# Mutating a minibinder against ribonuclease VapC

The target was ribonuclease VapC from Actinomycetes.

Target sequence: MSDVSYLIDTSAVVRLLNSDAYDERWQQVLANGLVALCDLTELELLYSARSGKDRDAKQERLRRLFAWALMPDGIYQRAREVQQLLTDNGEHRSAGPVDLLVAATAELSGLTLLHHDRDVDTVARRTGQSTVWLAEPEPEPEPEPESPESPES

Starting binder sequence: SEEALIREANTVRQETKRTIEKNKEKLGAKYEEYKAEHVQLFLDDVKNGLSSKDYIAKLKELRERAQ

Predicted starting complex, target first:
């Protein structure tokens, strides 16, 4: 994995595969072999397969798209530490166990976490790890302004 | 095996990229054209299901032109 720079998570893979709404620069970065997938994220993605044949096709597509990142030793200890940090700040519901392990994989491997999930920003605020959005996040929904009463028809 | 073909395709893709980059000055205006073609071949393989053999062949042809 000598040239790999990014670890992609499920949120970004789903957006990449299900829409074309992403920054064109990622097409070249992917083509150059700079983006890796780890085992846990592959398992998560393949969970939705509808048959063994569908699973094989999805796996082959992932292998064409991505390089591979091993999940390093120590990710469970780091995930526990990060969960404590989030919990101490009332933020622990921002990251489930899979999210914590994937974030730890990126952090401990020195890879930038490529994602499309606001909750990753919450994790990165506590770890200081490098992250990047696949595409610019949508603006947070503003509270709906009070509407005038609809006229009766 | 399909795994072996995918690994070969990944290797040839990187070799093609390196050839285009190595010859950037020689290629002149064709540099941007071949870089774009390299990306498009990758996208066609991933999105449209080119066979690994067809993809490898197209990559090798691009690499030859870029030398």
């Amino acid at each position: 994995m000598s040239d790999v720079s990014y670890l992609i998570d499920t949120s970004a893979v789903v957006r990449l595969l299900n829409s074309d709404a992403y920054d064109e620069r990622w097409q070249q970065v992917l083509a150059n072999g700079l983006v890796a997938l780890c085992d846990l994220t592959e398992l998560e993605l393949l969970y939705s397969a509808r048959s063994g044949k569908d699973r094989d096709a999805k796996q082959e597509r992932l292998r064409r798209l991505f390089a591979w990142a091993l999940m390093p030793d120590g990710i469970y200890q780091r995930a526990r530490e990060v969960q404590q940090l989030l919990t101490d700040n009332g933020e622990h519901r921002s990251a489930g166990p899979v999210d914590l392990l994937v974030a730890a994989t990126a952090e401990l491997s020195g890879l930038t976490l490529l994602h499309h999930d606001r909750d990753v920003d919450t994790v990165a605020r506590r770890t200081g790890q490098s992250t990047v959005w696949l595409a610019e996040p949508e603006p947070e929904p503003e509270p709906e302004p009070e509407s005038p009463e609809s006229p009766e028809s | 095996s399909e795994e072996a073909l995918i690994r070969e395709a990944n290797t040839v893709r990187q070799e093609t990229k390196r050839t285009i980059e190595k010859n950037k000055e020689k290629l002149g205006a064709k540099y941007e054209e071949y870089k774009a073609e390299h990306v498009q071949l990758f996208l066609d393989d991933v999105k449209n299901g080119l066979s690994s053999k067809d993809y490898i062949a197209k990559l090798k042809e691009l690499r030859e032109r870029a030398q």

Every structure and outcome described here was predicted by computation, and none was measured.

## 1. Tryptophan in place of Val46

With tryptophan in place of Val46, on the binder's second helix, the modelled interface improved over the starting design. Valine had touched only the target's Leu65, whereas tryptophan also reached Leu16 and Leu17. Its broad ring probably covered this hydrophobic patch more fully. Elsewhere, binder Arg13 gained a hydrogen bond to the backbone of target Arg64. This variant became the template, the best design so far and the basis for further mutation.

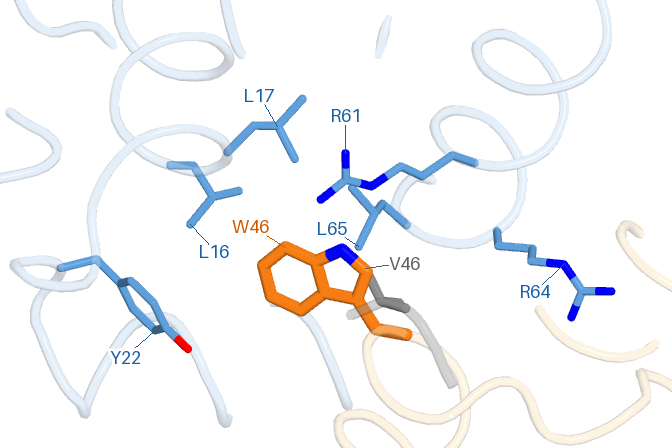
Tryptophan (orange) in place of binder Val46 (gray), with target residues in blue, including Leu16, Leu17 and Leu65. In every panel, a dashed line is a polar contact in that particular model; the text follows the consensus of the predictions, so the two can differ.

## 2. Threonine in place of Lys17

The predicted effect of threonine in place of Lys17, on the first helix, was strongly positive. Lysine had rested against target Asn32; threonine kept that contact and added a hydrogen bond to the same residue's backbone. A short polar side chain has less freedom to lose on binding than lysine, which may have added to the benefit. The mutation joined Trp46 in the template.

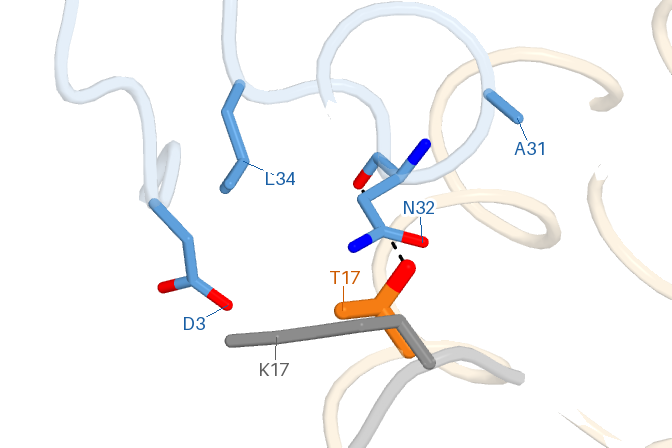
Threonine in place of binder Lys17, near target Ala31 and Asn32.

## 3. Threonine in place of Ile6

Threonine in place of Ile6 made the modelled interface deteriorate sharply. From the first helix, isoleucine had lain against target Glu60, Arg63 and Arg64, but threonine reached only Arg63. Binder Glu2 also lost its salt bridge to Arg64. Long charged side chains have nonpolar stems, and the larger, oilier isoleucine probably covered these better. The template kept Ile6.

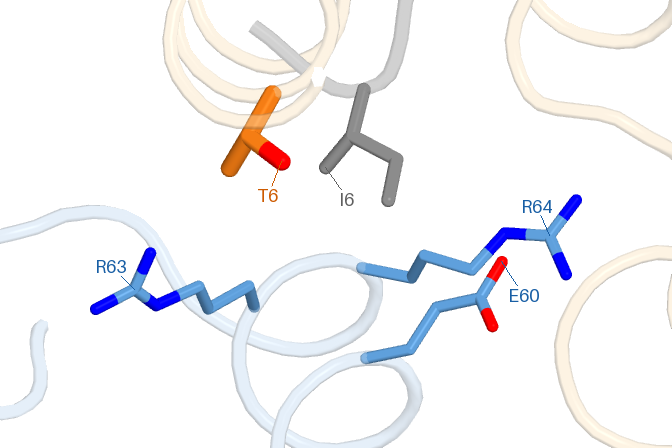
Threonine in place of binder Ile6, beside target Glu60, Arg63 and Arg64.

## 4. Asparagine in place of His38

Asparagine in place of His38, on the second helix, had a strongly negative predicted effect. Histidine had hydrogen-bonded to the backbone of target Ala31 while leaning on Asn32. Asparagine offered only a hydrogen bond to Asn32, suggesting that a small amide could not reproduce the ring's reach and packing. His38 stayed.

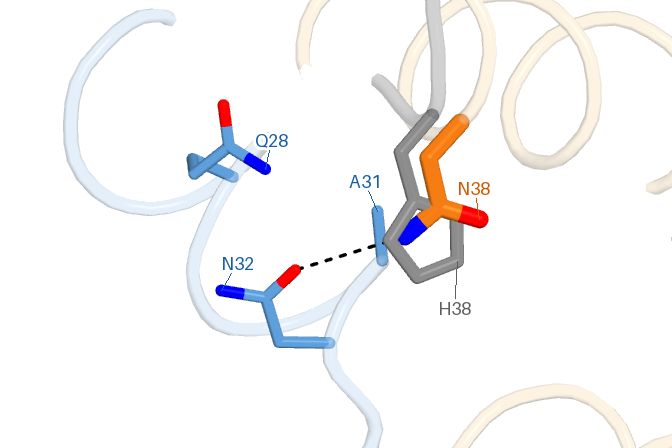
Asparagine in place of binder His38, with target Gln28, Ala31 and Asn32.

## 5. Arginine in place of Phe42

The modelled interface deteriorated greatly with arginine in place of Phe42. Phenylalanine, on the second helix, had nestled against target Leu30, Ala31 and Leu65. The variant could not be placed reliably on the target, so its contacts were unknown. A plausible cause was the cost of putting a charge into a nonpolar site, and the template was left alone.

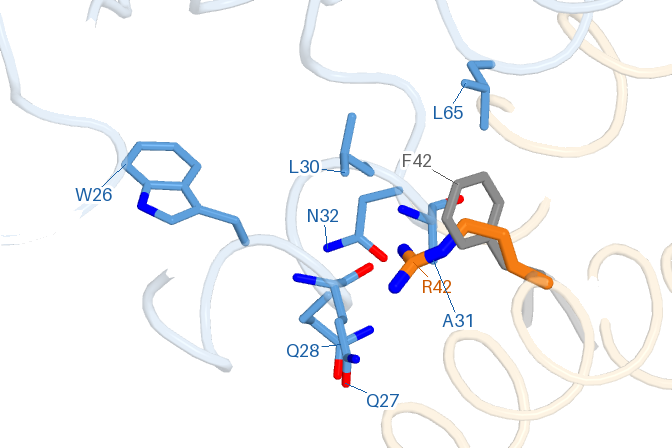
Arginine in place of binder Phe42, overlaid on the template's pose near target Leu30, Ala31 and Leu65.

## 6. Glutamine in place of Asn10

For glutamine in place of Asn10, on the first helix, the predicted effect was strongly negative. Asparagine had hydrogen-bonded to the target backbone at Arg63 and Phe66. Glutamine, one carbon longer, bonded at Arg64 and Phe66 and touched Ala67. The extra length may have fitted poorly, but these contacts did not explain so large a decline. The mutation was dropped.

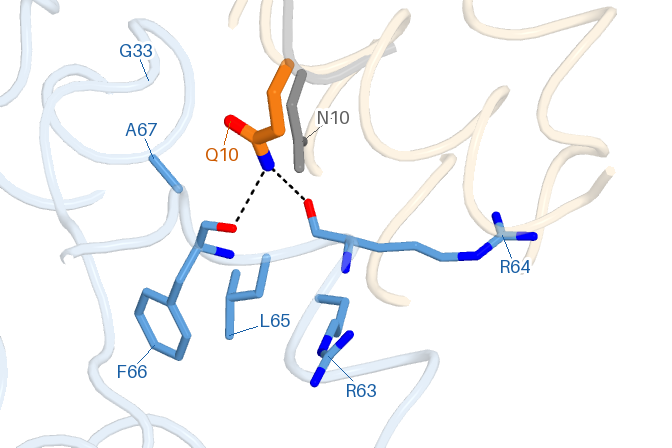
Glutamine in place of binder Asn10, alongside target Arg63, Arg64, Phe66 and Ala67.

## 7. Histidine in place of Ile6

With histidine in place of Ile6, the modelled interface deteriorated markedly. Histidine hydrogen-bonded to target Glu60 and still touched Arg63, but gave up isoleucine's packing against Glu60 and Arg64. The binder also lost Glu2's salt bridge and both of Asn10's bonds to the target backbone. As with threonine, a more polar residue seemed a poor substitute for nonpolar coverage, and Ile6 remained.

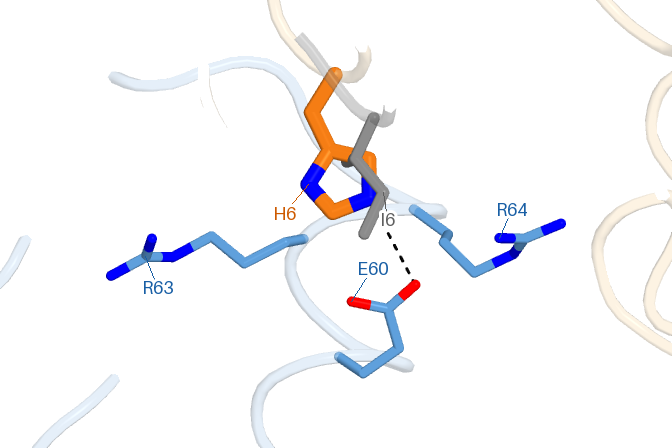
Histidine in place of binder Ile6, with target Glu60, Arg63 and Arg64.

## 8. Tyrosine in place of Trp46

Tyrosine in place of Trp46 left the modelled interface about as good as before. The template's tryptophan had contacted target Leu16 and Leu65. Tyrosine kept Leu65 and exchanged Leu16 for packing and a hydrogen bond with Arg61. Either large aromatic residue apparently suited the position, each with somewhat different partners. The template retained tryptophan.

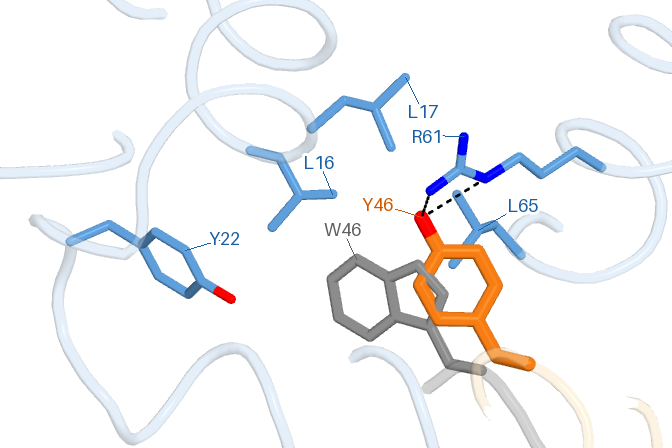
Tyrosine in place of binder Trp46, among target Leu16, Arg61 and Leu65.

## 9. Tyrosine in place of Arg13

A large negative effect was predicted for tyrosine in place of Arg13. From the first helix, arginine had touched target Ala31 and hydrogen-bonded to the backbone of Leu30, Ala31, Arg64 and Leu65, linking two stretches of the target. No trustworthy binding arrangement emerged for the variant. Tyrosine's single hydroxyl presumably could not replace arginine's several hydrogen-bond donors. Arg13 was kept.

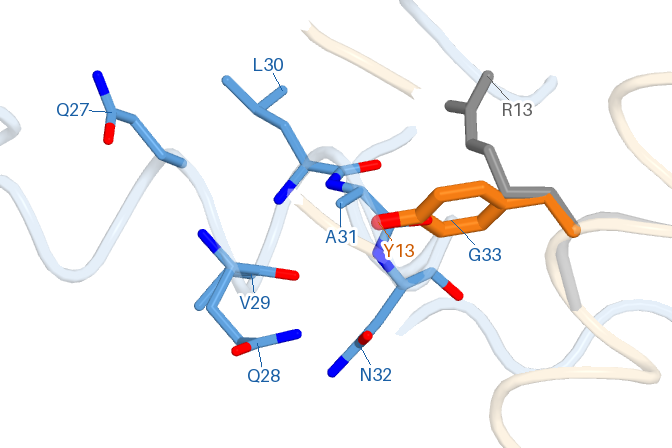
Tyrosine in place of binder Arg13, superimposed on the template's pose near target Leu30, Ala31 and Asn32.

## 10. Glutamate in place of Asn10

Glutamate in place of Asn10 caused the modelled interface to deteriorate steeply. It touched target Ala67 but made neither of asparagine's hydrogen bonds to the backbone of Arg63 and Phe66. A carboxylate cannot donate a hydrogen bond to a backbone carbonyl. Since glutamine could donate and also fared badly, their shared extra length may have mattered too. The template did not change.

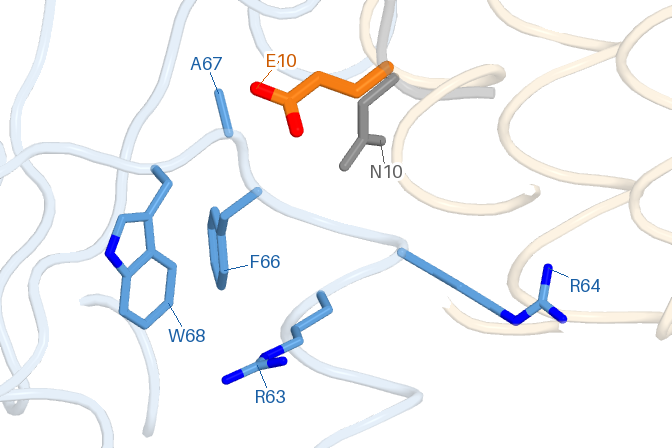
Glutamate in place of binder Asn10, near target Arg63, Phe66 and Ala67.

## 11. Tyrosine in place of Val39

The predicted effect was strongly negative for tyrosine in place of Val39, on the second helix. Tyrosine preserved valine's contacts with target Gln27 and Gln28 and added a hydrogen bond to Gln27. However, binder Arg18, His38 and Leu43 lost interactions with target Asp3, Ala31 and Gln27, respectively. The bulky ring may have disturbed the surrounding fit, and the template kept valine.

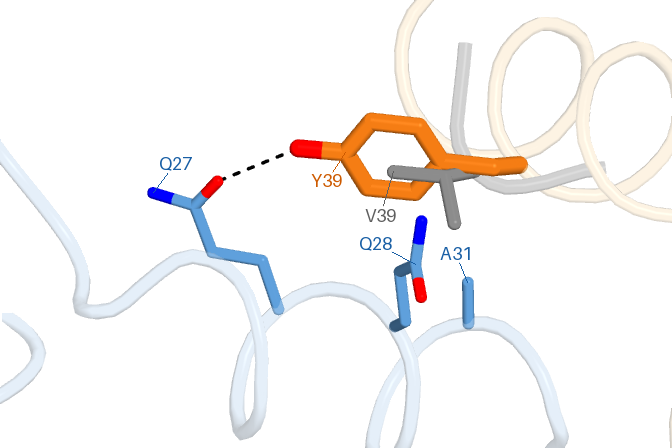
Tyrosine in place of binder Val39, beside target Gln27, Gln28 and Ala31.

## 12. Asparagine in place of Phe42

With asparagine in place of Phe42, the modelled interface deteriorated severely. As with arginine, the prediction gave no dependable placement of the binder. One replacement was long and charged, the other small and neutral, so the likely common problem was losing the aromatic ring against target Leu30, Ala31 and Leu65. Phe42 remained.

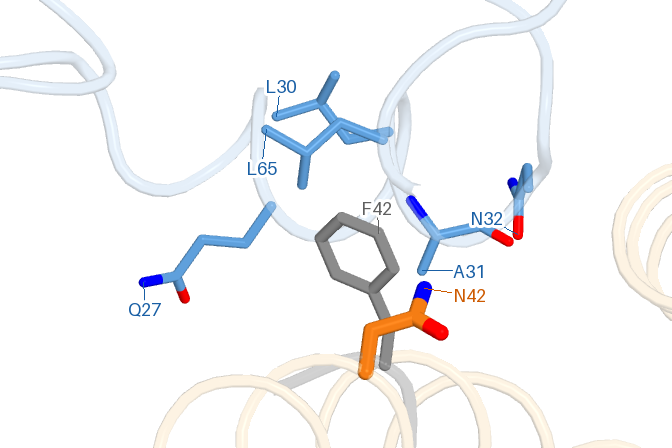
Asparagine in place of binder Phe42, laid over the template's pose by target Leu30, Ala31 and Leu65.

## 13. Leucine in place of Asp45

Leucine in place of Asp45, on the second helix, had a positive predicted effect. Aspartate had formed a salt bridge with target Arg64, and leucine packed against that arginine instead. Salt bridges compete with water, so nonpolar contact may have been worth more here, especially as binder Glu2 still paired with the charge.

Other contacts shifted as well: binder His38 gained a hydrogen bond to target Asn32, while binder Asn10 and Arg13 lost some of their bonds to the target backbone. Leu45 entered the template alongside Thr17 and Trp46.

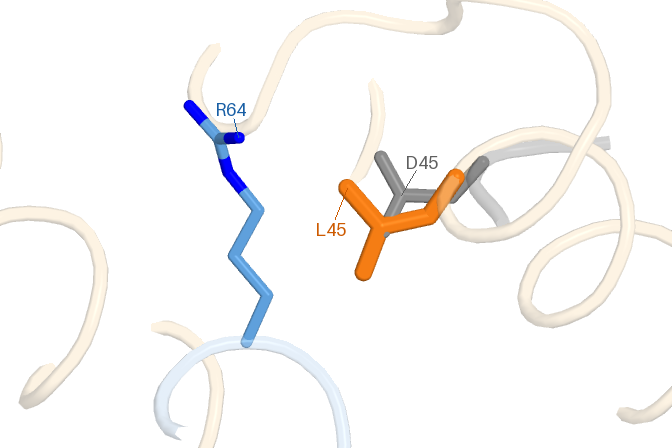
Leucine in place of binder Asp45, next to target Arg64.

## 14. Arginine in place of Lys35

The predicted effect of arginine in place of Lys35 was roughly neutral. Both residues, on the second helix, touched target Gln28 and hydrogen-bonded to it through their own backbone. Such a bond does not need a particular side chain, which may explain the tolerance. Lysine stayed in the template.

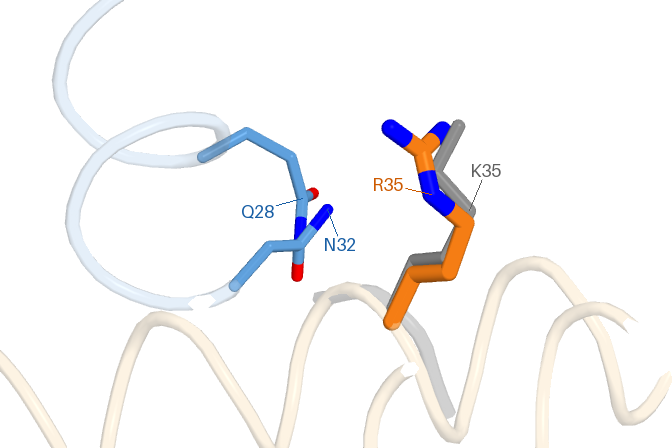
Arginine in place of binder Lys35, with target Gln28 and Asn32.

## 15. Serine in place of Thr17

The modelled interface held about level with serine in place of Thr17. Serine still touched target Asn32 but lacked threonine's hydrogen bond to its backbone. That bond was therefore unlikely to explain the whole gain in trial 2; removing lysine's length or charge may have counted for more. Threonine was retained.

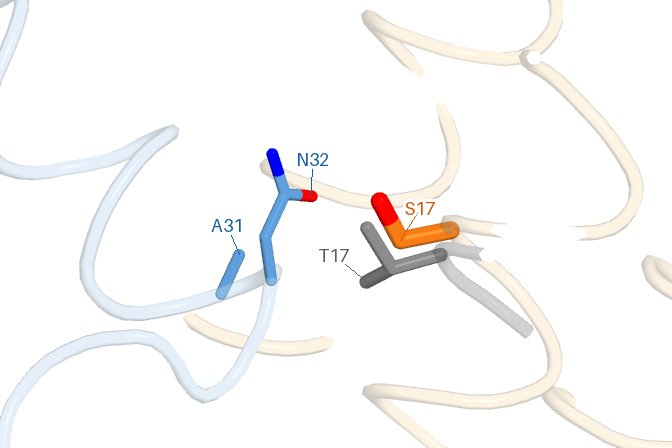
Serine in place of binder Thr17, beside target Ala31 and Asn32.

## 16. Tyrosine in place of Phe42

Tyrosine in place of Phe42 made little predicted difference. It maintained the contacts with target Leu30, Ala31 and Leu65 and added a hydrogen bond to the Leu65 backbone. This supported the inference that the aromatic ring mattered most, with the new bond perhaps only repaying the hydroxyl's lost contact with water. The template kept phenylalanine.

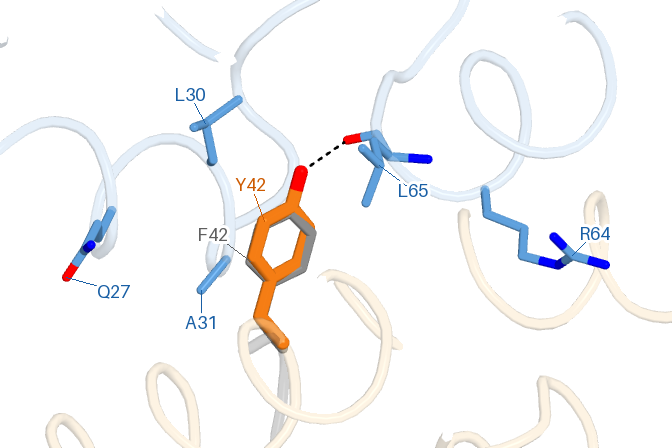
Tyrosine in place of binder Phe42, with target Leu30, Ala31 and Leu65.

## The final design

The best design was that of trial 13, with threonine in place of Lys17, leucine in place of Asp45 and tryptophan in place of Val46. Its modelled interface was greatly improved over the start and was predicted with confidence.

Final binder sequence: SEEALIREANTVRQETTRTIEKNKEKLGAKYEEYKAEHVQLFLDLWKNGLSSKDYIAKLKELRERAQ

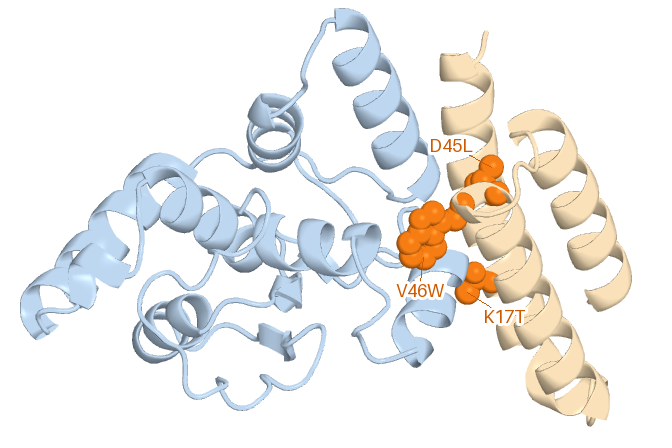
The final complex, with the target pale blue, the binder pale orange and the mutated side chains Thr17, Leu45 and Trp46 as orange spheres.

## What this target wants from a binder

On the binder's second helix, the predictions favored two aromatic residues: phenylalanine or tyrosine at 42, against target Leu30, Ala31 and Leu65, and tryptophan or tyrosine at 46, also against Leu65. Around target Arg64 they favored nonpolar packing from binder Ile6 and Leu45, with Glu2 supplying a salt bridge.

Among the binder's polar positions, they preferred Asn10, Arg13 and His38, each of which could hydrogen-bond to the target backbone, and a small threonine or serine at 17 beside target Asn32. Binder position 35 accepted lysine or arginine.

The predictions argued against nonaromatic polar residues at 42, polar residues at 6, longer side chains at 10, asparagine at 38, and tyrosine at 13 or 39. A new hydrogen bond alone was a poor guide to improvement, and the modelled interface generally fared best when a side chain's size and character suited its site.